The starting design is a 94-residue minibinder directed at a TusA-related sulfurtransferase from Clostridiaceae. It has no well-defined position on the target, so none of its residues can be assigned contacts. All structures and binding effects described here are computed, and none is measured.

Target sequence: MSDYSLDIQGNITLSDYSIIEDYMRIVGNRDKITISLQDKSPEEMEMICEILNRDNFEIKSAGGCQDGKLFIEAFKKN

Starting design: SEIVRITIREFVKLAKRYAKENGLDFNFDVEELADDPELGIDEIFEVPASKLEKKIRWAIPMEPSMREEVKNAGPAEAREIKRGFVRFIRALLQ

The predicted pose of the binder on its target:
Amino acid sequence: MSDYSLDIQGNITLSDYSIIEDYMRIVGNRDKITISLQDKSPEEMEMICEILNRDNFEIKSAGGCQDGKLFIEAFKKN
Amino acid sequence: SEIVRITIREFVKLAKRYAKENGLDFNFDVEELADDPELGIDEIFEVPASKLEKKIRWAIPMEPSMREEVKNAGPAEAREIKRGFVRFIRALLQ
């Protein structure tokens, strides 16, 4: 079981999506990914969560705690 | 609970119309990639009608960002960036 981290700052761009897609390809079954989003909207977080769900990830937590920082914690289902 | 059957080609057309109606910047020509069978621009997806506008709103700002990247790319790299945008749209519709 591996634990991957990704930190995105600014508006989500196509390049950011490409990086997320690459991580989704290398994350194995039951591995965990944590995505940190700085200065993002809840709509942008929702987009990423939906993409993860489509790609067989389970969202364990998604939300913010302070100063425009949002977190997504997900693991790949078998 | 109403389902819309839609292709990437049709989705791009709807996004262009939505952007025009709302004064947003979106200018993508999917036809220049039509010869790539791996992109599946005419594959039919079933999307809940209630989610379609949200997916359009997600796609629209990515296109200007992509255009800025394409500006400084050679022809081969530009084509790959555009294919990446089509794959992103595909992910939204799946």
């Amino acid at each position: 079981m591996s634990d991957y981290s990704l930190d995105i700052q600014g508006n989500i761009t196509l390049s950011d999506y490409s990086i997320i897609e690459d991580y989704m390809r290398i994350v194995g079954n039951r591995d965990k990914i944590t995505i940190s989003l700085q200065d993002k909207s809840p709509e942008e977080m929702e987009m990423i969560c939906e993409i993860l769900n489509r790609d067989n990830f389970e969202i364990k937590s998604a939300g913010g705690c302070q100063d425009g920082k949002l977190f997504i914690e997900a693991f790949k289902k078998n | 609970s109403e389902i819309v059957r839609i292709t990437i080609r049709e989705f791009v057309k709807l996004a262009k119309r939505y952007a025009k109606e709302n004064g947003l910047d979106f200018n993508f020509d999917v036809e220049e990639l039509a010869d790539d069978p791996e992109l599946g621009i005419d594959e039919i997806f079933e999307v809940p009608a209630s989610k379609l506008e949200k997916k359009i709103r997600w796609a629209i700002p990515m296109e200007p960002s992509m255009r800025e990247e394409v500006k400084n790319a050679g022809p081969a790299e530009a084509r790959e960036i555009k294919r990446g945008f089509v794959r992103f749209i595909r992910a939204l519709l799946q």

Each variant is made from, and compared with, the best design so far, called the incumbent. Residues belong to the binder unless marked as the target's.

## Variant 1: F88I, Q94V

F88 in helix 3 and the terminal Q94 become branched aliphatic residues. Predicted binding is reduced, and the starting design stays. Neither design docks reliably, so contacts offer no explanation.

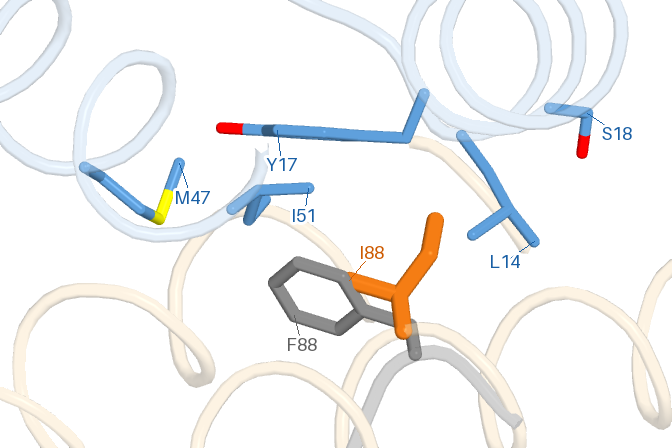
F88I with target L14, Y17, M47 and I51, showing the old side chain in gray, the new in orange and target residues in blue. Here and below, any dashes link polar atoms that lie close in one sampled model; only those that persist from model to model count as bonds in the text.

## Variant 2: R57E, F85Q, A91L

These changes reverse a charge in helix 2 and, in helix 3, remove a ring and enlarge an alanine. The modelled interaction gets weaker, and all are dropped. Placement remains uncertain, leaving the cause open.

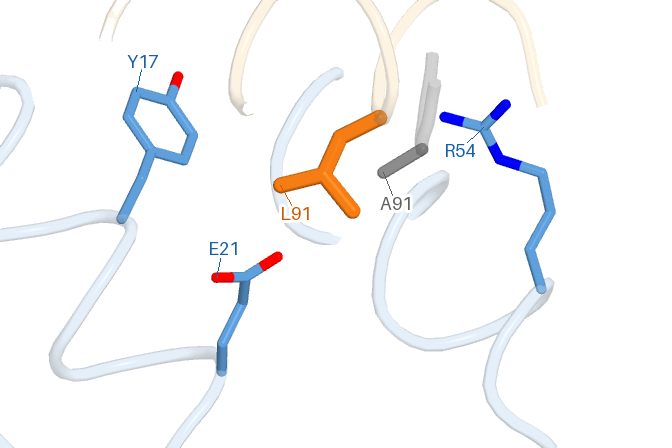
A91L with target Y17, E21 and R54.

## Variant 3: I81Y

An aromatic tyrosine replaces I81 in helix 3. Predicted binding is essentially unchanged, and the binder still finds no settled position. Isoleucine stays.

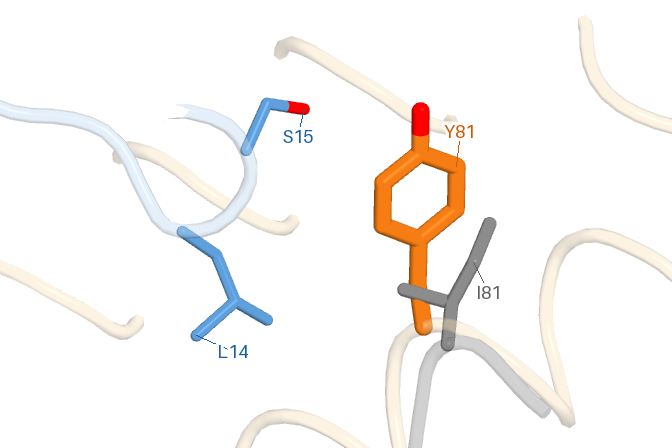
I81Y with target L14 and S15.

## Variant 4: M62F, F88M

M62 in helix 2 and F88 in helix 3 exchange hydrophobic side chains. The swap reduces predicted binding and is discarded, with no defined interface to show why.

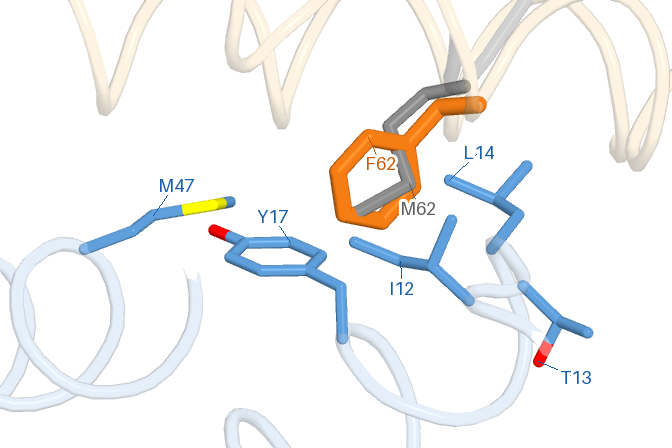
M62F with target I12, T13, L14, Y17 and M47.

## Variant 5: L24E, K51Q, K55R

Loop residue L24 becomes acidic, while two helix 2 lysines become glutamine and arginine. Predicted binding is greatly improved, making this the incumbent.

The binder now docks in a defined way. E24 makes no consistent target contact, Q51 grazes target E50, and R55 lies near the likewise positive target R54. These contacts do not explain the gain, and no single change can be credited.

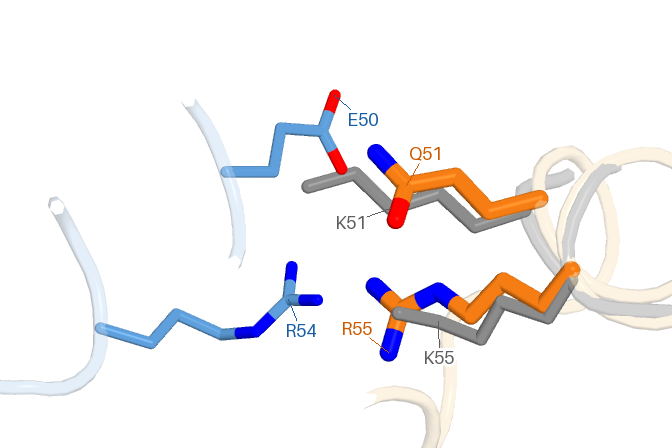
K55R and K51Q with target E50 and R54.

## Variant 6: M62Q, F88M

M62, which rests against target I12, T13 and L14, becomes polar. F88, lying against target Y17 and M47, loses its ring. The modelled interaction gets much weaker, and the incumbent stands. Defined docking is lost, plausibly because one or both changes disrupt hydrophobic packing.

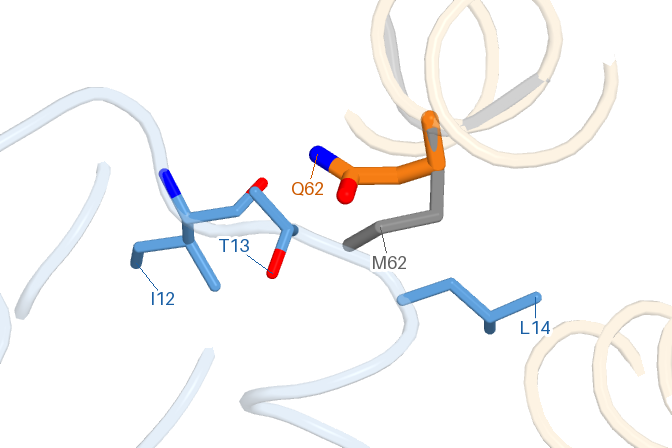
M62Q superimposed on the incumbent's pose, with target I12, T13 and L14.

## Variant 7: S65L

Leucine replaces S65, a helix 2 residue that hydrogen-bonds to the backbone of target L14. Predicted binding is sharply reduced, so serine stays. The binder no longer sits reliably, probably because leucine's side chain cannot make that bond and needs more room.

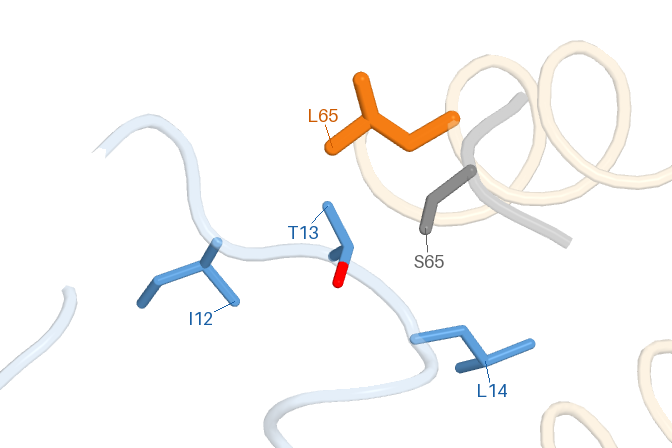
S65L with target I12, T13 and L14.

## Variant 8: R17E

This change reverses the charge of R17, a helix 1 residue with no persistent target contact. The modelled interaction gets stronger, and R17E is carried forward. E17 also lacks a steady partner, so direct contacts do not account for the gain.

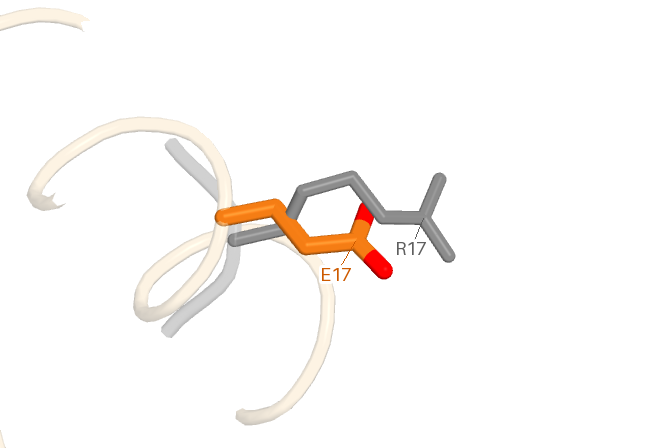
R17E, with no target residue near enough to draw.

## Variant 9: S65F, Q94D

S65, touching target T13 and bonded to the target L14 backbone, becomes aromatic. Q94, which brushes target R54, becomes acidic. A large reduction in predicted binding follows, and neither change is kept. Docking becomes uncertain, as with S65L, which fits a need for a small hydrogen-bonding residue at 65, although Q94D may contribute.

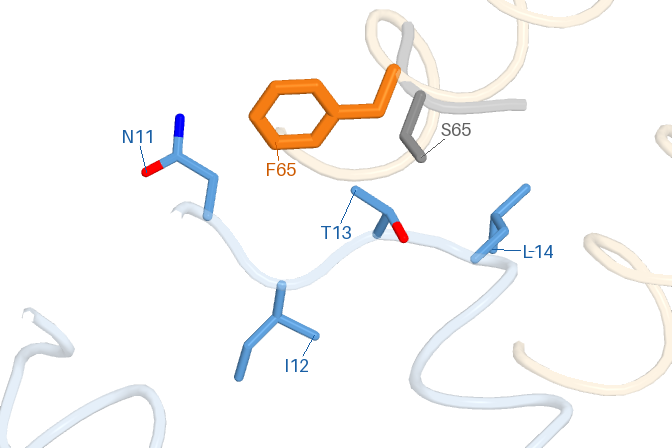
S65F with target N11, I12, T13 and L14.

## Variant 10: R87K, L92F

Both changes fall in helix 3. R87 lies against target E21 and forms a salt bridge with it, near target R25, while L92 contacts target M47. The modelled interaction is far weaker, and the pair is rejected. The binder loses its defined placement. Lysine may not reproduce arginine's reach, or phenylalanine may crowd the interface.

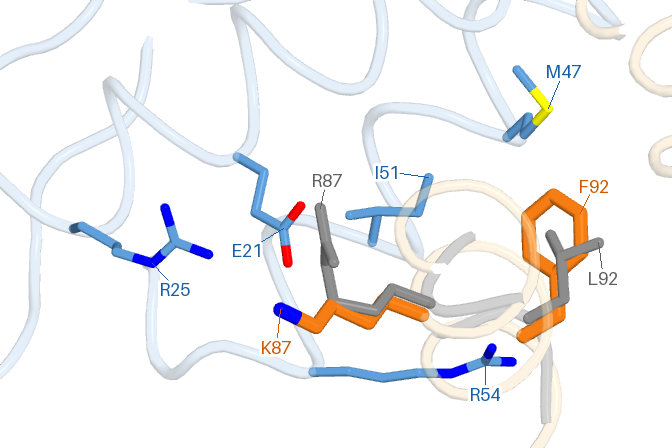
L92F and R87K with target E21, R25, M47, I51 and R54.

## Variant 11: R55A

Alanine removes the positive charge that R55 holds near target R54. Predicted binding is greatly reduced, and arginine is retained.

A55 has no stable target contact. Q51, F85 and L92 gain packing against target R54, L14 and I51 respectively, while M62 loses target I12. This rearrangement suggests that arginine helps set how the binder sits, though its like-charge contact does not explain how.

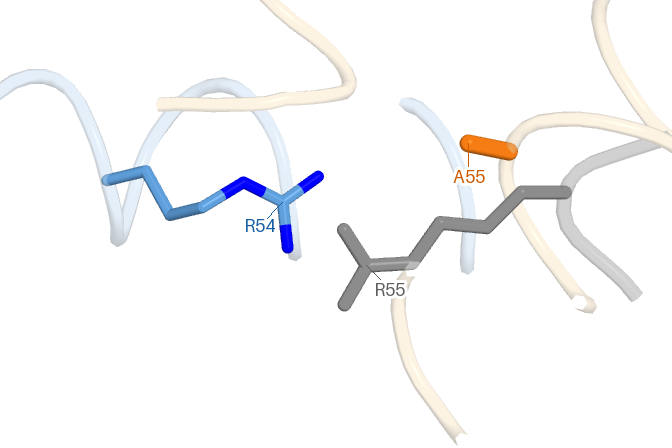
R55A with target R54.

## Variant 12: Q51R, R55A

Arginine is removed from position 55, near target R54, and introduced a helical turn away at Q51, which skims target E50. The modelled interaction gets much weaker, leaving the incumbent in place.

R51 now approaches target R54, and A55 has no lasting partner. F85 gains packing with target L14, but R87 loses its packing with target E21. Arginine at 51 apparently cannot substitute for arginine at 55.

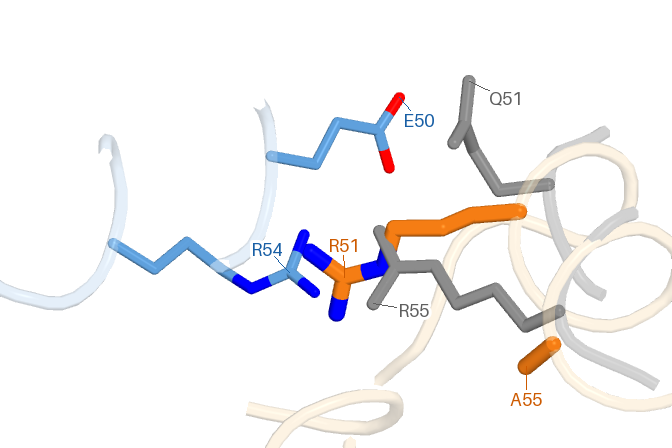
Q51R and R55A with target E50 and R54.

## Variant 13: I81W, Q94S

I81, which only just reaches target L14, becomes tryptophan, and Q94, in light contact with target R54, becomes serine. Predicted binding is improved, and both changes join the incumbent.

W81 lies against target L14 and S15, and F85 and F88 also close onto target L14. E69 loses its hydrogen bonds to target S15, while S94 still just brushes target R54. Fuller aromatic burial of the target leucine is a plausible cause, though I81W is not tested alone. The neutral I81Y result came in a design without defined docking.

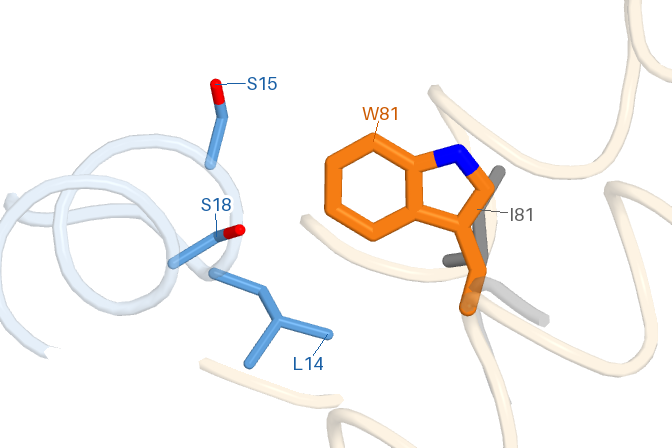
I81W with target L14, S15 and S18.

## Variant 14: K54E, E69L, F88H

In helix 2, K54 forms salt bridges with target E46 and E50, and E69 grazes target S15. F88 nestles among target L14, Y17, M47 and I51. Replacing all three greatly reduces predicted binding, and none of the changes is kept. No reliable placement remains. Repulsion from the target glutamates and a polar histidine in a hydrophobic patch are both plausible causes.

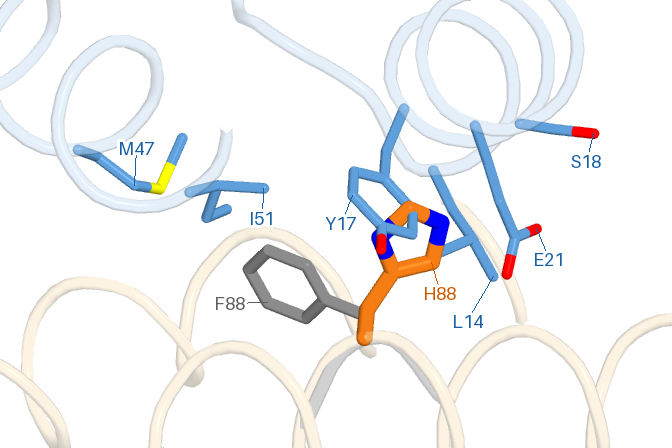
F88H superimposed on the incumbent's pose, with target L14, Y17, M47 and I51.

## Variant 15: A91I

Isoleucine enlarges A91, which contacts target I51 and hydrogen-bonds through its own backbone to target R54. The modelled interaction becomes far weaker, so alanine stays.

I91 keeps both contacts, and M62 gains target M47. However, W58 loses its hydrogen bond to the target E43 backbone, and M62 and R87 lose packing with target L14 and E21 respectively. The added bulk probably shifts the binder, disturbing contacts elsewhere.

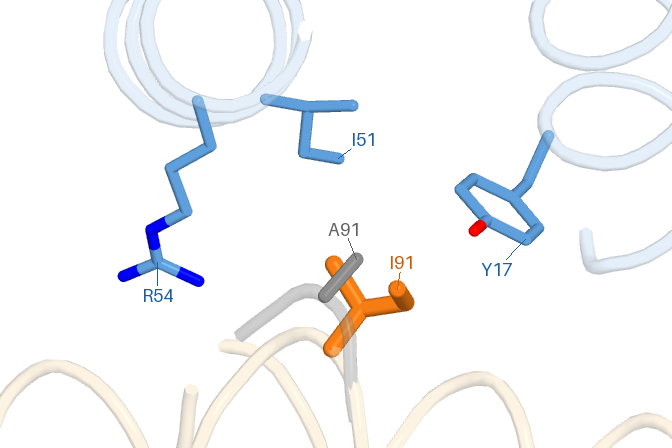
A91I with target Y17, I51 and R54.

## Variant 16: E69N

E69, in marginal contact with target S15, becomes a shorter, neutral asparagine. Predicted binding is reduced, and the change is dropped. N69 keeps the marginal contact, while F85 loses its packing with target L14. That loss may matter, but its link to position 69 is unclear.

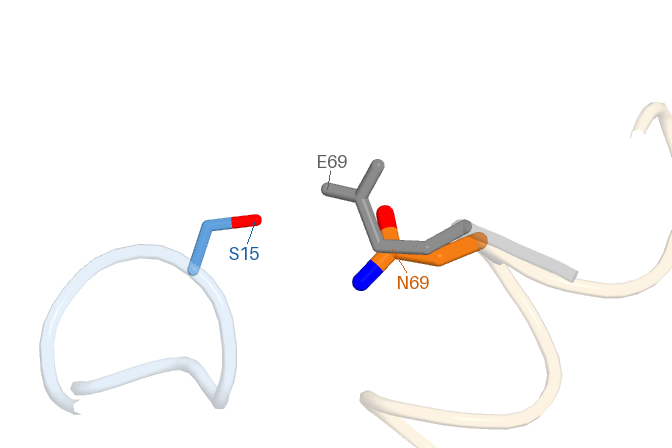
E69N with target S15.

## Variant 17: K54G, F85S, A91S

Glycine replaces the lysine bridging target E46 and E50, while serines replace F85 against target L14 and A91 against target I51. The result is a much weaker modelled interaction, and the incumbent is retained. Docking is no longer defined. Lost salt bridges, lost hydrophobic surface and glycine's poor helix propensity could each contribute.

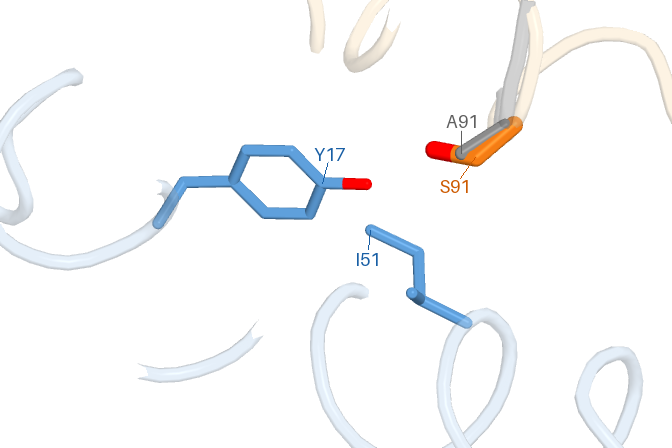
A91S superimposed on the incumbent's pose, with target Y17 and I51.

## Variant 18: R55Q, S94I

R55, close to target R54, becomes neutral, and S94, which lightly touches the same residue, becomes hydrophobic. Predicted binding is reduced, and neither change is adopted. Q55 grazes target R54, and the I94 backbone hydrogen-bonds to it. The result fits the preference for arginine seen with R55A, although S94I may share responsibility.

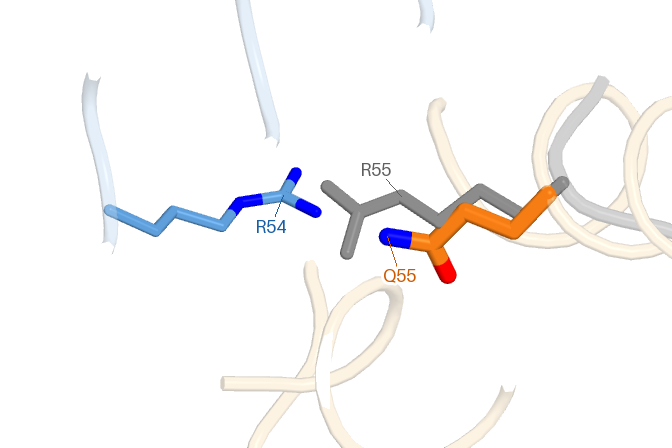
R55Q with target R54.

## Final design and target preferences

Variant 13 is the best design, with predicted binding greatly improved over the start and a confidently modelled interface. It carries R17E, L24E, K51Q, K55R, I81W and Q94S.

Final design: SEIVRITIREFVKLAKEYAKENGEDFNFDVEELADDPELGIDEIFEVPASQLEKRIRWAIPMEPSMREEVKNAGPAEAREWKRGFVRFIRALLS

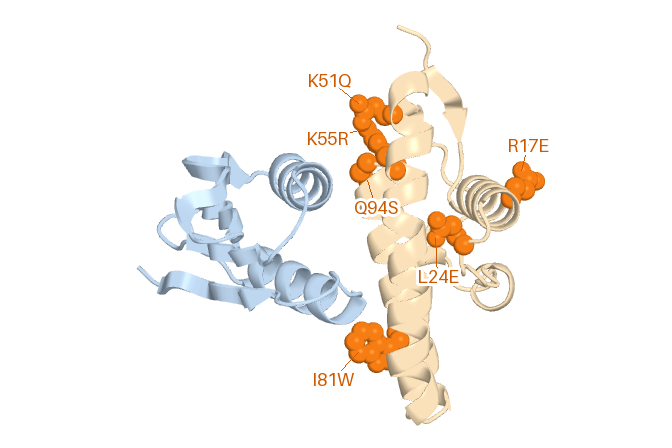
The final complex, with the target in pale blue, the binder in pale orange and side chains that differ from the start as orange spheres.

The predictions favor a binder whose helices 2 and 3 cover target L14, Y17, M47 and I51 with hydrophobic side chains. M62, M66 and the aromatic W81, F85 and F88 surround target L14, with F88 reaching across the whole patch. W58 lies against target E46, M47 and E50 and hydrogen-bonds to the target E43 backbone.

Small residues are favored at two positions: serine at 65, bonded to the target L14 backbone, and alanine at 91, against target I51. Positive side chains meet the acidic groups, K54 pairing with target E46 and E50, and R87 with target E21. Arginine at 55 and glutamate at 17 and 69 are also preferred, for reasons their own contacts do not reveal.

The predictions most directly disfavor bulk at 65 or 91 and truncation of R55. On the less certain evidence of combined changes, they also argue against polar replacements at 62, 85 or 88 and against removing or reversing the charge at 54.